# Substitutions in a minibinder against ketosteroid isomerase

The target, ketosteroid isomerase: MERWIRDYFDACNSGNEARIAAYFEPDGVHYFPPGMYEGPFVGADVIARRWRAAVETLGSFWTVDHVICEPETRRAVIEWTHFKRHSNVMLRGDEWYIFSERGLIQEIRAYYASPQDGSLSALELGGFDYASRGYPLTAPEDA

The starting minibinder, 92 residues long: LRVETKKVDVFIDKTVQTTIIVDLKVKATLDNGKIEDGYLDVFIAKDKNGNATISAYLATDKGTKIEFNLEELKKIAGLDPNILKLVEKLAQ

The predicted pose of the binder on its target:
């Protein structure tokens, strides 16, 4: 499960729509907090198309910072960072993964750090020392 | 450059600054006459004061990538004028 999630993020960072979609069940769903996007992304193709568009237009780059897996229930939780390189913006959050019996992603539920000041370019936990804890602070430069 | 639009979607991102993507699945006829499938993405970014910036990106399955400003976008042959009206409305 952990390697699958890390390889899925690598596919997202590549912007390759077919690679991204291959990690999901065809009817896989990605949920978000209300009002953040146009709604849940329903279907592997929709999820892949959406992330490809983010890479092309926002310069999106994601990291998997930590992973906890529960194989018996086919669940995982990650911490992630999303760099939007074109606007020099960074977001951090968590998401839950539900895997199908054949080991594909069936469902993602994303939760975002939500500071009260919407003008901040880094949406992350307050008072948490990311640097001393070994989290990424900057994205690699785009090739 | 000429485009034939196959599908239009509007993607909204309010995770930080409001950004909107008018995502066009296209068949592009390039200036050299080659025809390539891909996407023409019109990106609209709004600041806190409601000021919008507009840029556009063609990215084809063959690896062609071209960036456009708004004036260049308006000159793309075959682009539906209703898409330009939609972009202007979303930018307000």
């Amino acid at each position: 499960m952990e390697r699958w999630i890390r390889d899925y993020f690598d596919a997202c960072n590549s912007g390759n729509e077919a690679r991204i979609a291959a990690y999901f069940e065809p009817d896989g769903v990605h949920y978000f907090p209300p009002g953040m996007y146009e709604g849940p992304f329903v279907g592997a193709d929709v999820i892949a198309r959406r992330w490809r568009a983010a890479v092309e237009t926002l310069g999106s780059f994601w990291t998997v910072d930590h992973v906890i897996c529960e194989p018996e229930t086919r669940r995982a939780v990650i911490e992630w960072t999303h760099f939007k390189r074109h606007s020099n913006v960074m977001l951090r959050g968590d998401e839950w993964y539900i895997f199908s019996e054949r080991g594909l992603i069936q469902e993602i539920r994303a939760y975002y750090a939500s500071p009260q000041d919407g003008s901040l370019s880094a949406l992350e936990l307050g008072g948490f020392d990311y640097a001393s804890r070994g989290y990424p602070l900057t994205a690699p430069e785009d090739a | 450059l000429r485009v034939e639009t196959k599908k239009v979607d509007v993607f909204i991102d309010k995770t930080v600054q409001t950004t909107i993507i008018v995502d066009l699945k296209v068949k592009a006829t390039l200036d050299n006459g080659k025809i390539e499938d891909g996407y023409l993405d019109v990106f609209i970014a709004k600041d806190k004061n409601g000021n919008a910036t507009i840029s556009a990106y063609l990215a084809t399955d063959k690896g062609t990538k071209i960036e456009f400003n708004l004036e260049e976008l308006k000159k793309i042959a075959g682009l539906d004028p209703n898409i330009l009206k939609l972009v202007e409305k979303l930018a307000q």

Much of the site is helical, with target R49, R50, R52 and E56 offering charges and A53, T57 and L58 a less polar surface. The binder lays its strands across this region, while its loop at positions 14–16 reaches target M36, Y37, K84, V89 and L91. All structures and effects described here are model-based predictions, untested by experiment.

## Step 1: D13→F + T15→Y

This pair is predicted to bind much more weakly than the starting design. Binder D13 forms a salt bridge with target K84, and binder T15 hydrogen-bonds to the same lysine. The variant cannot be placed reliably, but two aromatic rings probably crowd this spot and deprive the lysine of its partners.

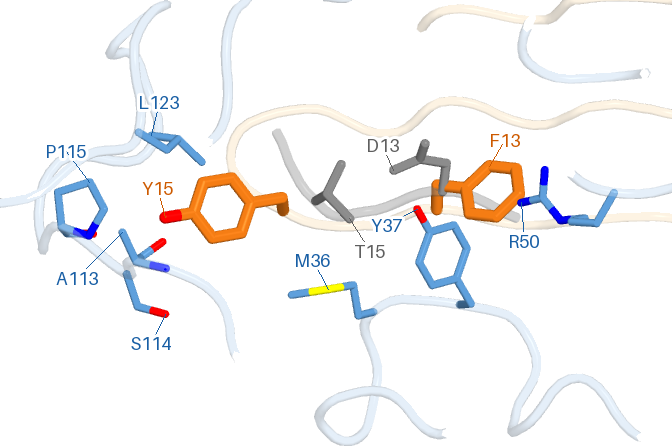
D13→F + T15→Y laid onto the earlier pose near target M36, Y37 and P115, with old side chains gray, new ones orange and target residues blue. These views use one predicted model apiece and draw its polar contacts as dashes; the discussion ignores those that don't recur across predictions.

## Step 2: F11→Y + Y39→W

These substitutions are computed to be strongly unfavorable. Binder F11 lies against target R49, R50 and A53, while binder Y39 hydrogen-bonds to target E17. The new contacts are uncertain; burying a hydroxyl at position 11 or losing one at 39 could be costly.

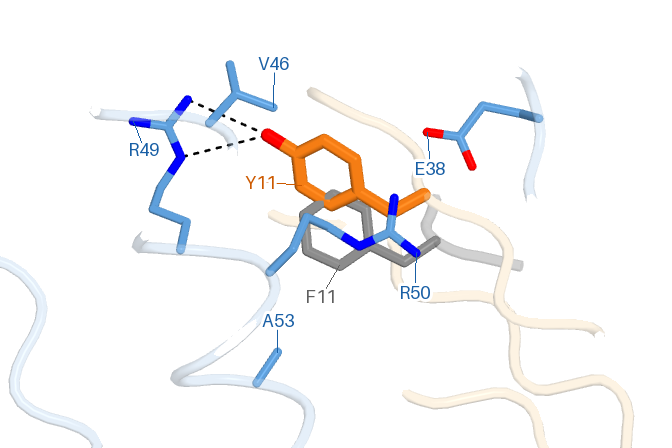
F11→Y beside target R49, R50 and A53.

## Step 3: F11→E + D41→N + F43→L

Predicted binding weakens sharply, and no dependable complex emerges. Glutamate puts a charge where a hydrophobic ring sat, asparagine cannot keep binder D41's salt bridge to target R52, and leucine offers less surface to target T57 and L58. Any of these may contribute.

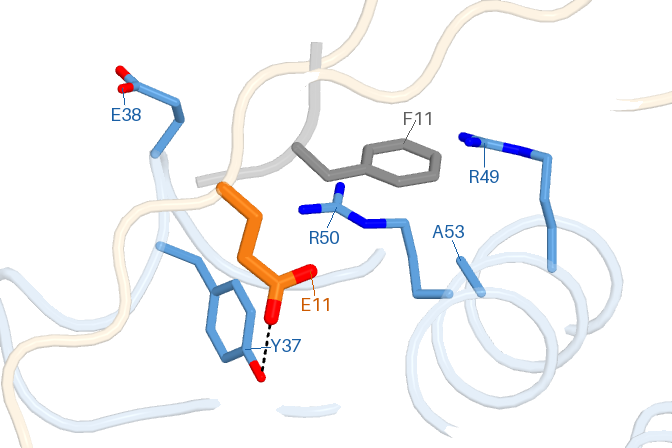
F11→E near target E38, R49 and R50.

## Step 4: F11→M + F43→I

This variant is predicted to bind more tightly and becomes the best design so far. Binder M11 keeps the contact with target R50 but trades R49 and A53 for Y37 and A54, while binder I43 retains target T57 and releases L58. The backbones of binder K7 and V10 gain hydrogen bonds to target R49 and R50. Flexible methionine may let the first strand settle better, though neither substitution is tested alone.

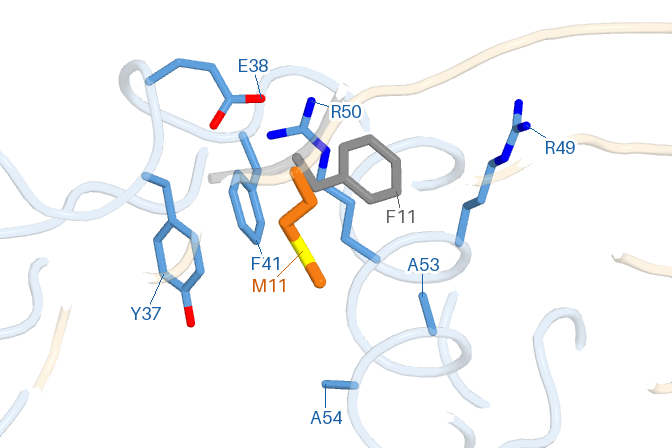
F11→M among target Y37, F41, R50 and A54.

## Step 5: V10→H + K14→Y + K25→D

Against the new best, this combination is computed to be highly unfavorable. Binder V10 engages target R50 through its backbone, and the two lysines only graze the target. With no trustworthy model of the variant, these contacts do not explain the loss.

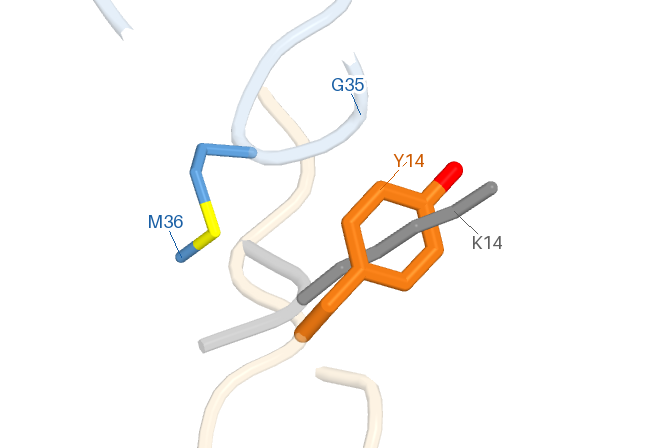
K14→Y next to target G35 and M36.

## Step 6: V16→G + Y57→I + N69→D

Together these are predicted to strengthen binding, and all three are carried forward. Binder G16 gives up valine's contacts with target V89, S119 and L123 for a backbone hydrogen bond to target G118. Binder I57 and A59 now rest against target E56, while binder D69 makes no lasting contact. The gain cannot be assigned to any one change.

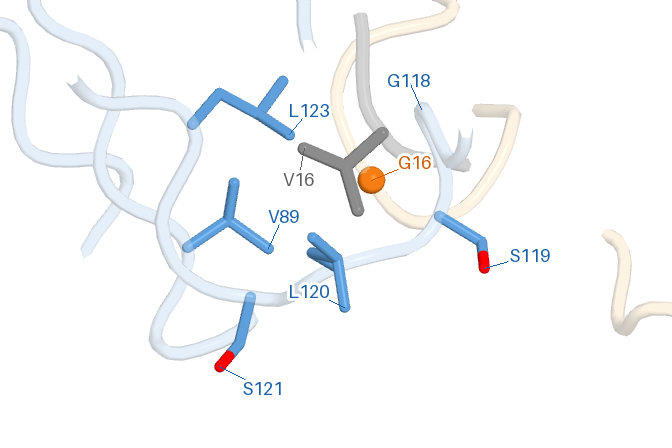
V16→G near target V89, G118 and L123.

## Step 7: K14→E + D23→P + K48→A

The variant is predicted to bind far more weakly, and its placement is uncertain. Proline removes binder D23's salt bridges to target R49 and R52 and may distort the strand. Binder K48's hydrogen bond to target S119 is also at risk, and the charge reversal at 14 may add to the cost.

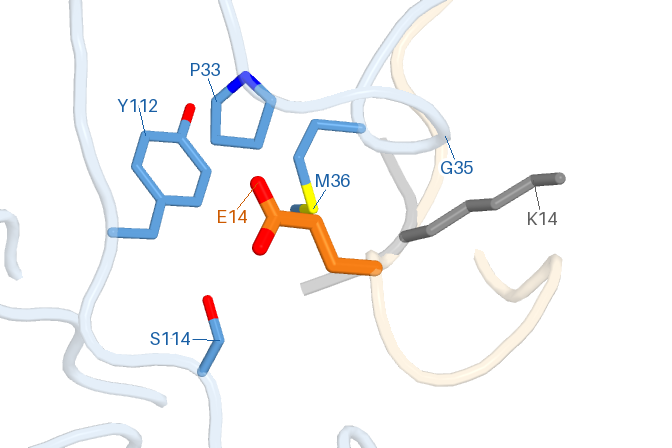
K14→E laid onto the earlier pose beside target G35 and M36.

## Step 8: D9→N + D13→N + I21→T

This set is computed to be unfavorable. Binder N9 loses the salt bridge to target R50, and binder N13 holds target K84 by a neutral hydrogen bond in place of an ion pair. The smaller binder T21 no longer reaches target T57 and L58. Both charge pairing and hydrophobic contact appear to suffer.

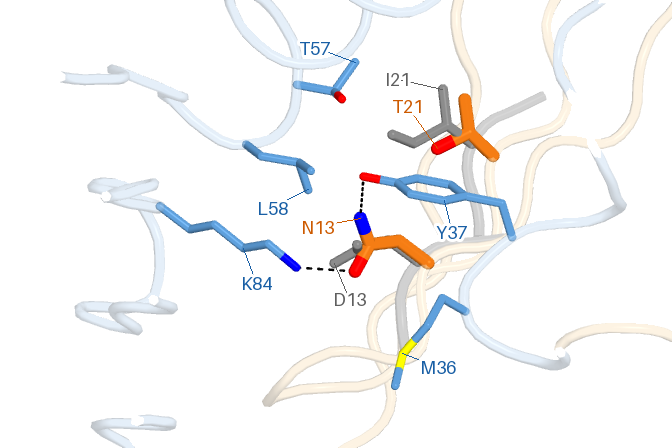
D13→N + I21→T with target Y37, T57, L58 and K84.

## Step 9: G16→S + I21→V + D23→E

These changes are predicted to weaken binding. Binder S16 touches target V89 but loses the backbone bond to G118, and binder V21 drops target L58. Binder E23 pairs only with target R52, where aspartate also held R49, suggesting that an acid's length matters as well as its charge.

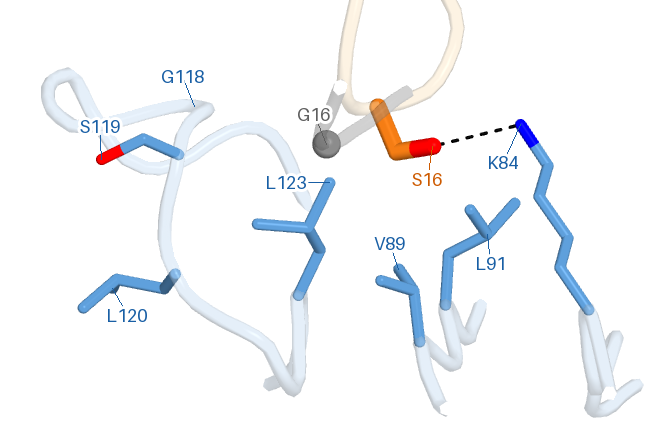
G16→S near target V89 and G118.

## Step 10: D9→A + Y39→F

The computed effect is very unfavorable. The pair deletes the carboxylate that meets target R50 and the hydroxyl that meets target E17. Losing these polar links is a plausible cause, although the variant's own contacts cannot be established.

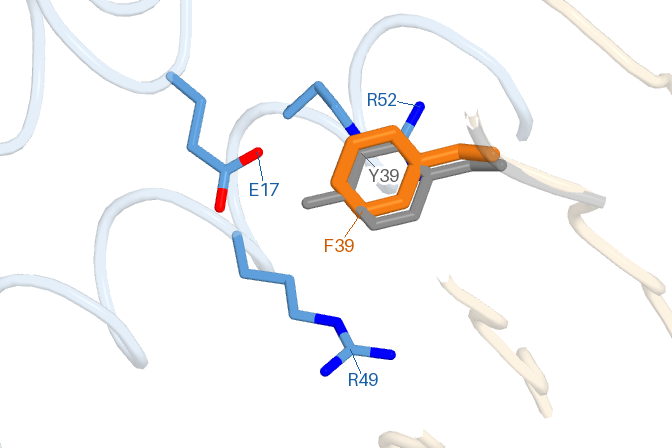
Y39→F laid onto the earlier pose with target E17, R49 and R52.

## Step 11: G16→V

Returning to valine is predicted to strengthen binding greatly, giving a new best design so far. Its branched side chain nestles against target V89, L91, S121 and L123, and binder K14 and T15 gain contact with target M36. Filling this largely hydrophobic patch seems worth more than glycine's backbone bond. The gain in step 6 therefore probably came from Y57→I, N69→D or both.

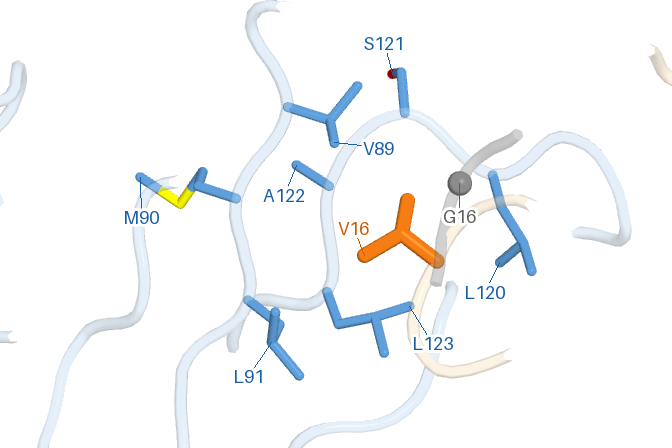
G16→V among target V89, L91, S121 and L123.

## Step 12: D13→T + Q17→V + K25→Q

This variant is expected to bind much more weakly and has no reliable bound structure. Binder Q17 and K25 only skim the target, so the lost salt bridge between binder D13 and target K84 is the most evident suspect, though it is not tested separately.

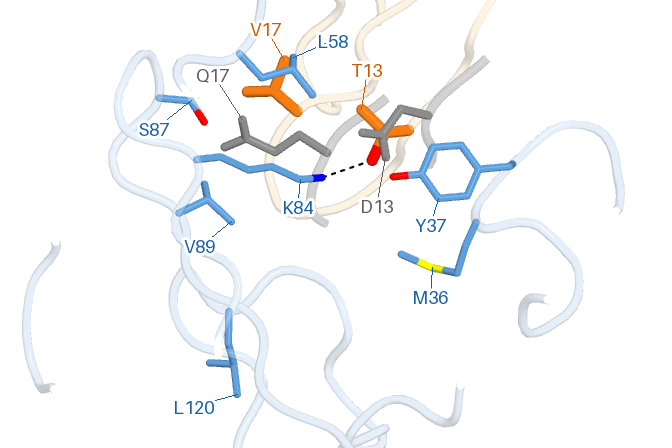
D13→T + Q17→V near target Y37, K84, S87 and V89.

## Step 13: I12→V + T15→S

Trimming these two side chains is computed to be unfavorable. Binder V12 still touches target E38. Binder S15 keeps the hydrogen bond to target K84 but exchanges M36, Y37 and Y112 for L91, which binder V16 loses. Threonine's methyl group may help seat the loop, although position 12 could share the cost.

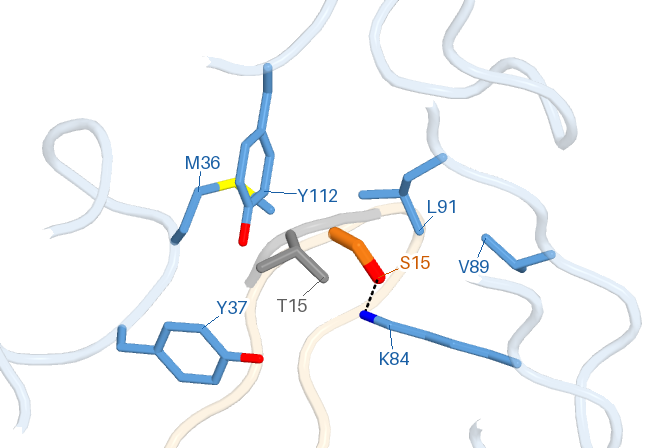
T15→S among target M36, Y37, K84, L91 and Y112.

## Step 14: D41→Y

Tyrosine here is predicted to weaken binding. The ring covers target A53, E56 and T57, but the salt bridge to R52 disappears, and binder V16 slips off target L91 and S121. The added surface apparently does not repay these losses.

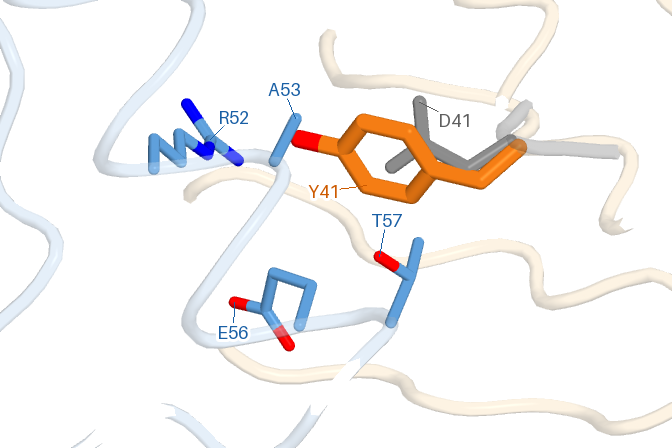
D41→Y against target R52, A53, E56 and T57.

## Step 15: D9→N

On its own, this substitution is computed to be strongly unfavorable. Asparagine has nearly the shape of aspartate, which points to the lost charge pairing with target R50, though the new geometry is unresolved. The contacts do not explain why the combination in step 8, made on an earlier design, costs less.

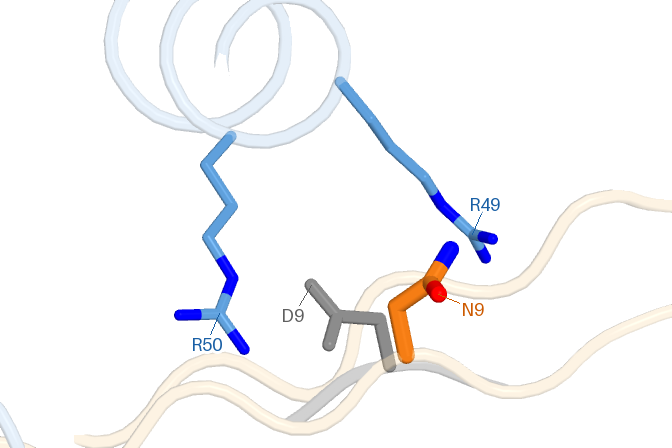
D9→N laid onto the earlier pose beside target R49 and R50.

## Step 16: K7→D + K14→R + T15→S

Predicted binding is essentially unchanged, and the set is not kept. Binder D7 swaps a backbone hydrogen bond to target R49 for a salt bridge. Binder R14 keeps its hold on target M36 and adds a salt bridge to E38, while binder S15 again loses target M36 and Y37. Gains and losses may cancel.

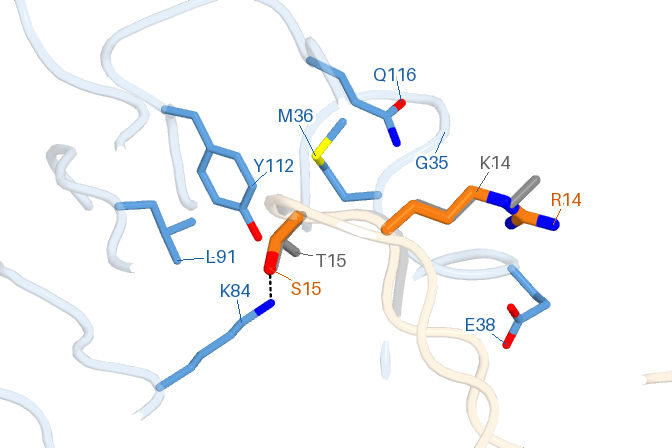
K14→R + T15→S near target M36, E38, K84 and Y112.

## Step 17: K14→I

This variant is predicted to bind far more weakly. Binder K14 lies along target M36, and their backbones share a hydrogen bond. A β-branched side chain may disfavor the loop shape that this requires, but the model is too uncertain to show it.

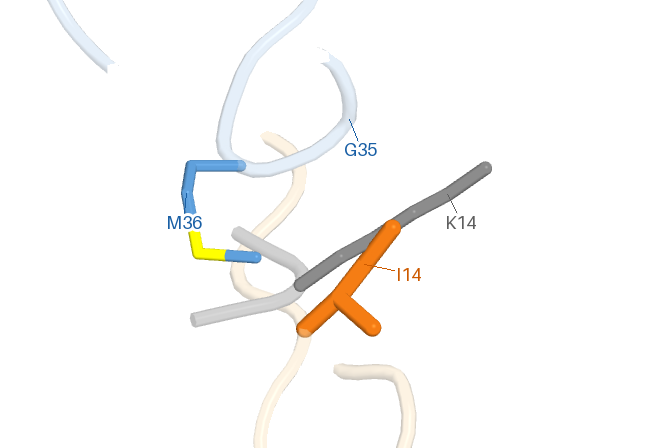
K14→I beside target G35 and M36.

## Step 18: I57→L

The exchange is computed to be about neutral, so isoleucine stays. Both isomers lean on target E56, and binder A59's loss of contact with that residue has little apparent effect.

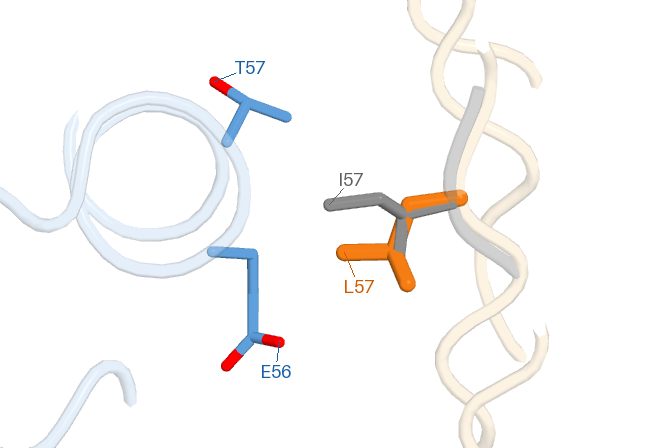
I57→L next to target E56 and T57.

## Step 19: D9→Q

Glutamine is predicted to weaken binding. Binder Q9 loses the salt bridge to target R50 and only brushes R49. The backbone bonds from binder K7 and V10 also vanish, and new contacts through M11, I12 and D41 seemingly fail to compensate. As with asparagine, a neutral amide appears a poor substitute for the acid.

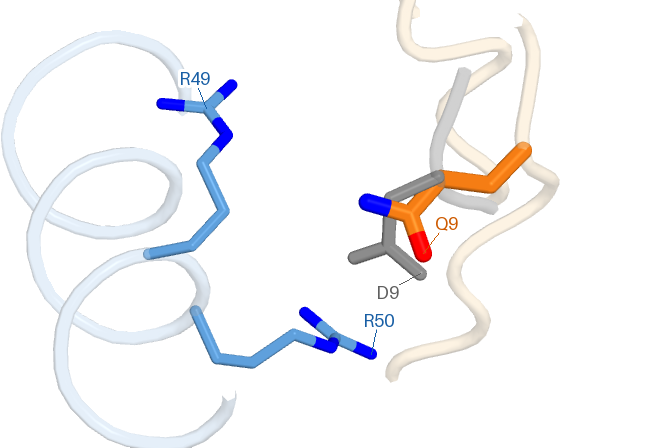
D9→Q near target R49 and R50.

## The final design

The best design overall comes from step 11 and is predicted to bind much more tightly than the start. It carries F11→M + F43→I + Y57→I + N69→D.

Its sequence: LRVETKKVDVMIDKTVQTTIIVDLKVKATLDNGKIEDGYLDVIIAKDKNGNATISAILATDKGTKIEFDLEELKKIAGLDPNILKLVEKLAQ

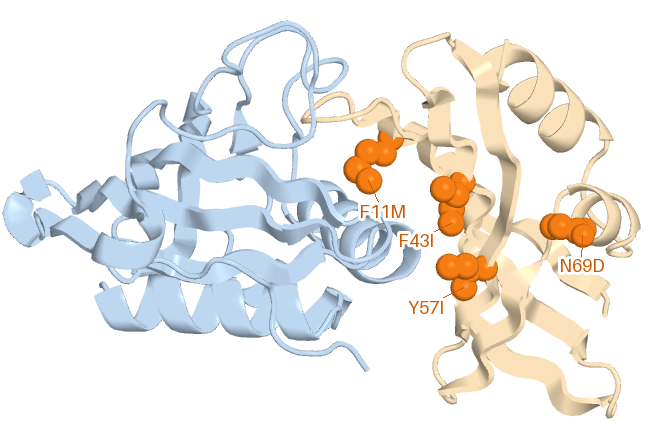
The final complex, with the target pale blue, the binder pale orange and side chains that differ from the start as orange spheres.

## What this target wants from a binder

The predictions favor aspartates facing the target's basic residues: binder D9 for target R50, D13 for K84, D23 for R49 and R52, and D41 for R52. Single substitutions support this at positions 9 and 41, while the evidence at 13 and 23 comes from combinations.

In the binder's loop, they favor valine at 16 to fill the hydrophobic patch, a small hydroxyl-bearing residue at 15, preferably threonine, and a long basic side chain at 14. Along the strands, the preferred design combines nonpolar M11, I21 and I43 with isoleucine or leucine at 57, and keeps Y39's hydroxyl for target E17.

The predictions argue against neutralizing the interface aspartates, or placing glycine at 16 or isoleucine at 14. With less certainty, because they appear only in combinations, they also disfavor aromatic rings at 13 and 15 and proline at 23.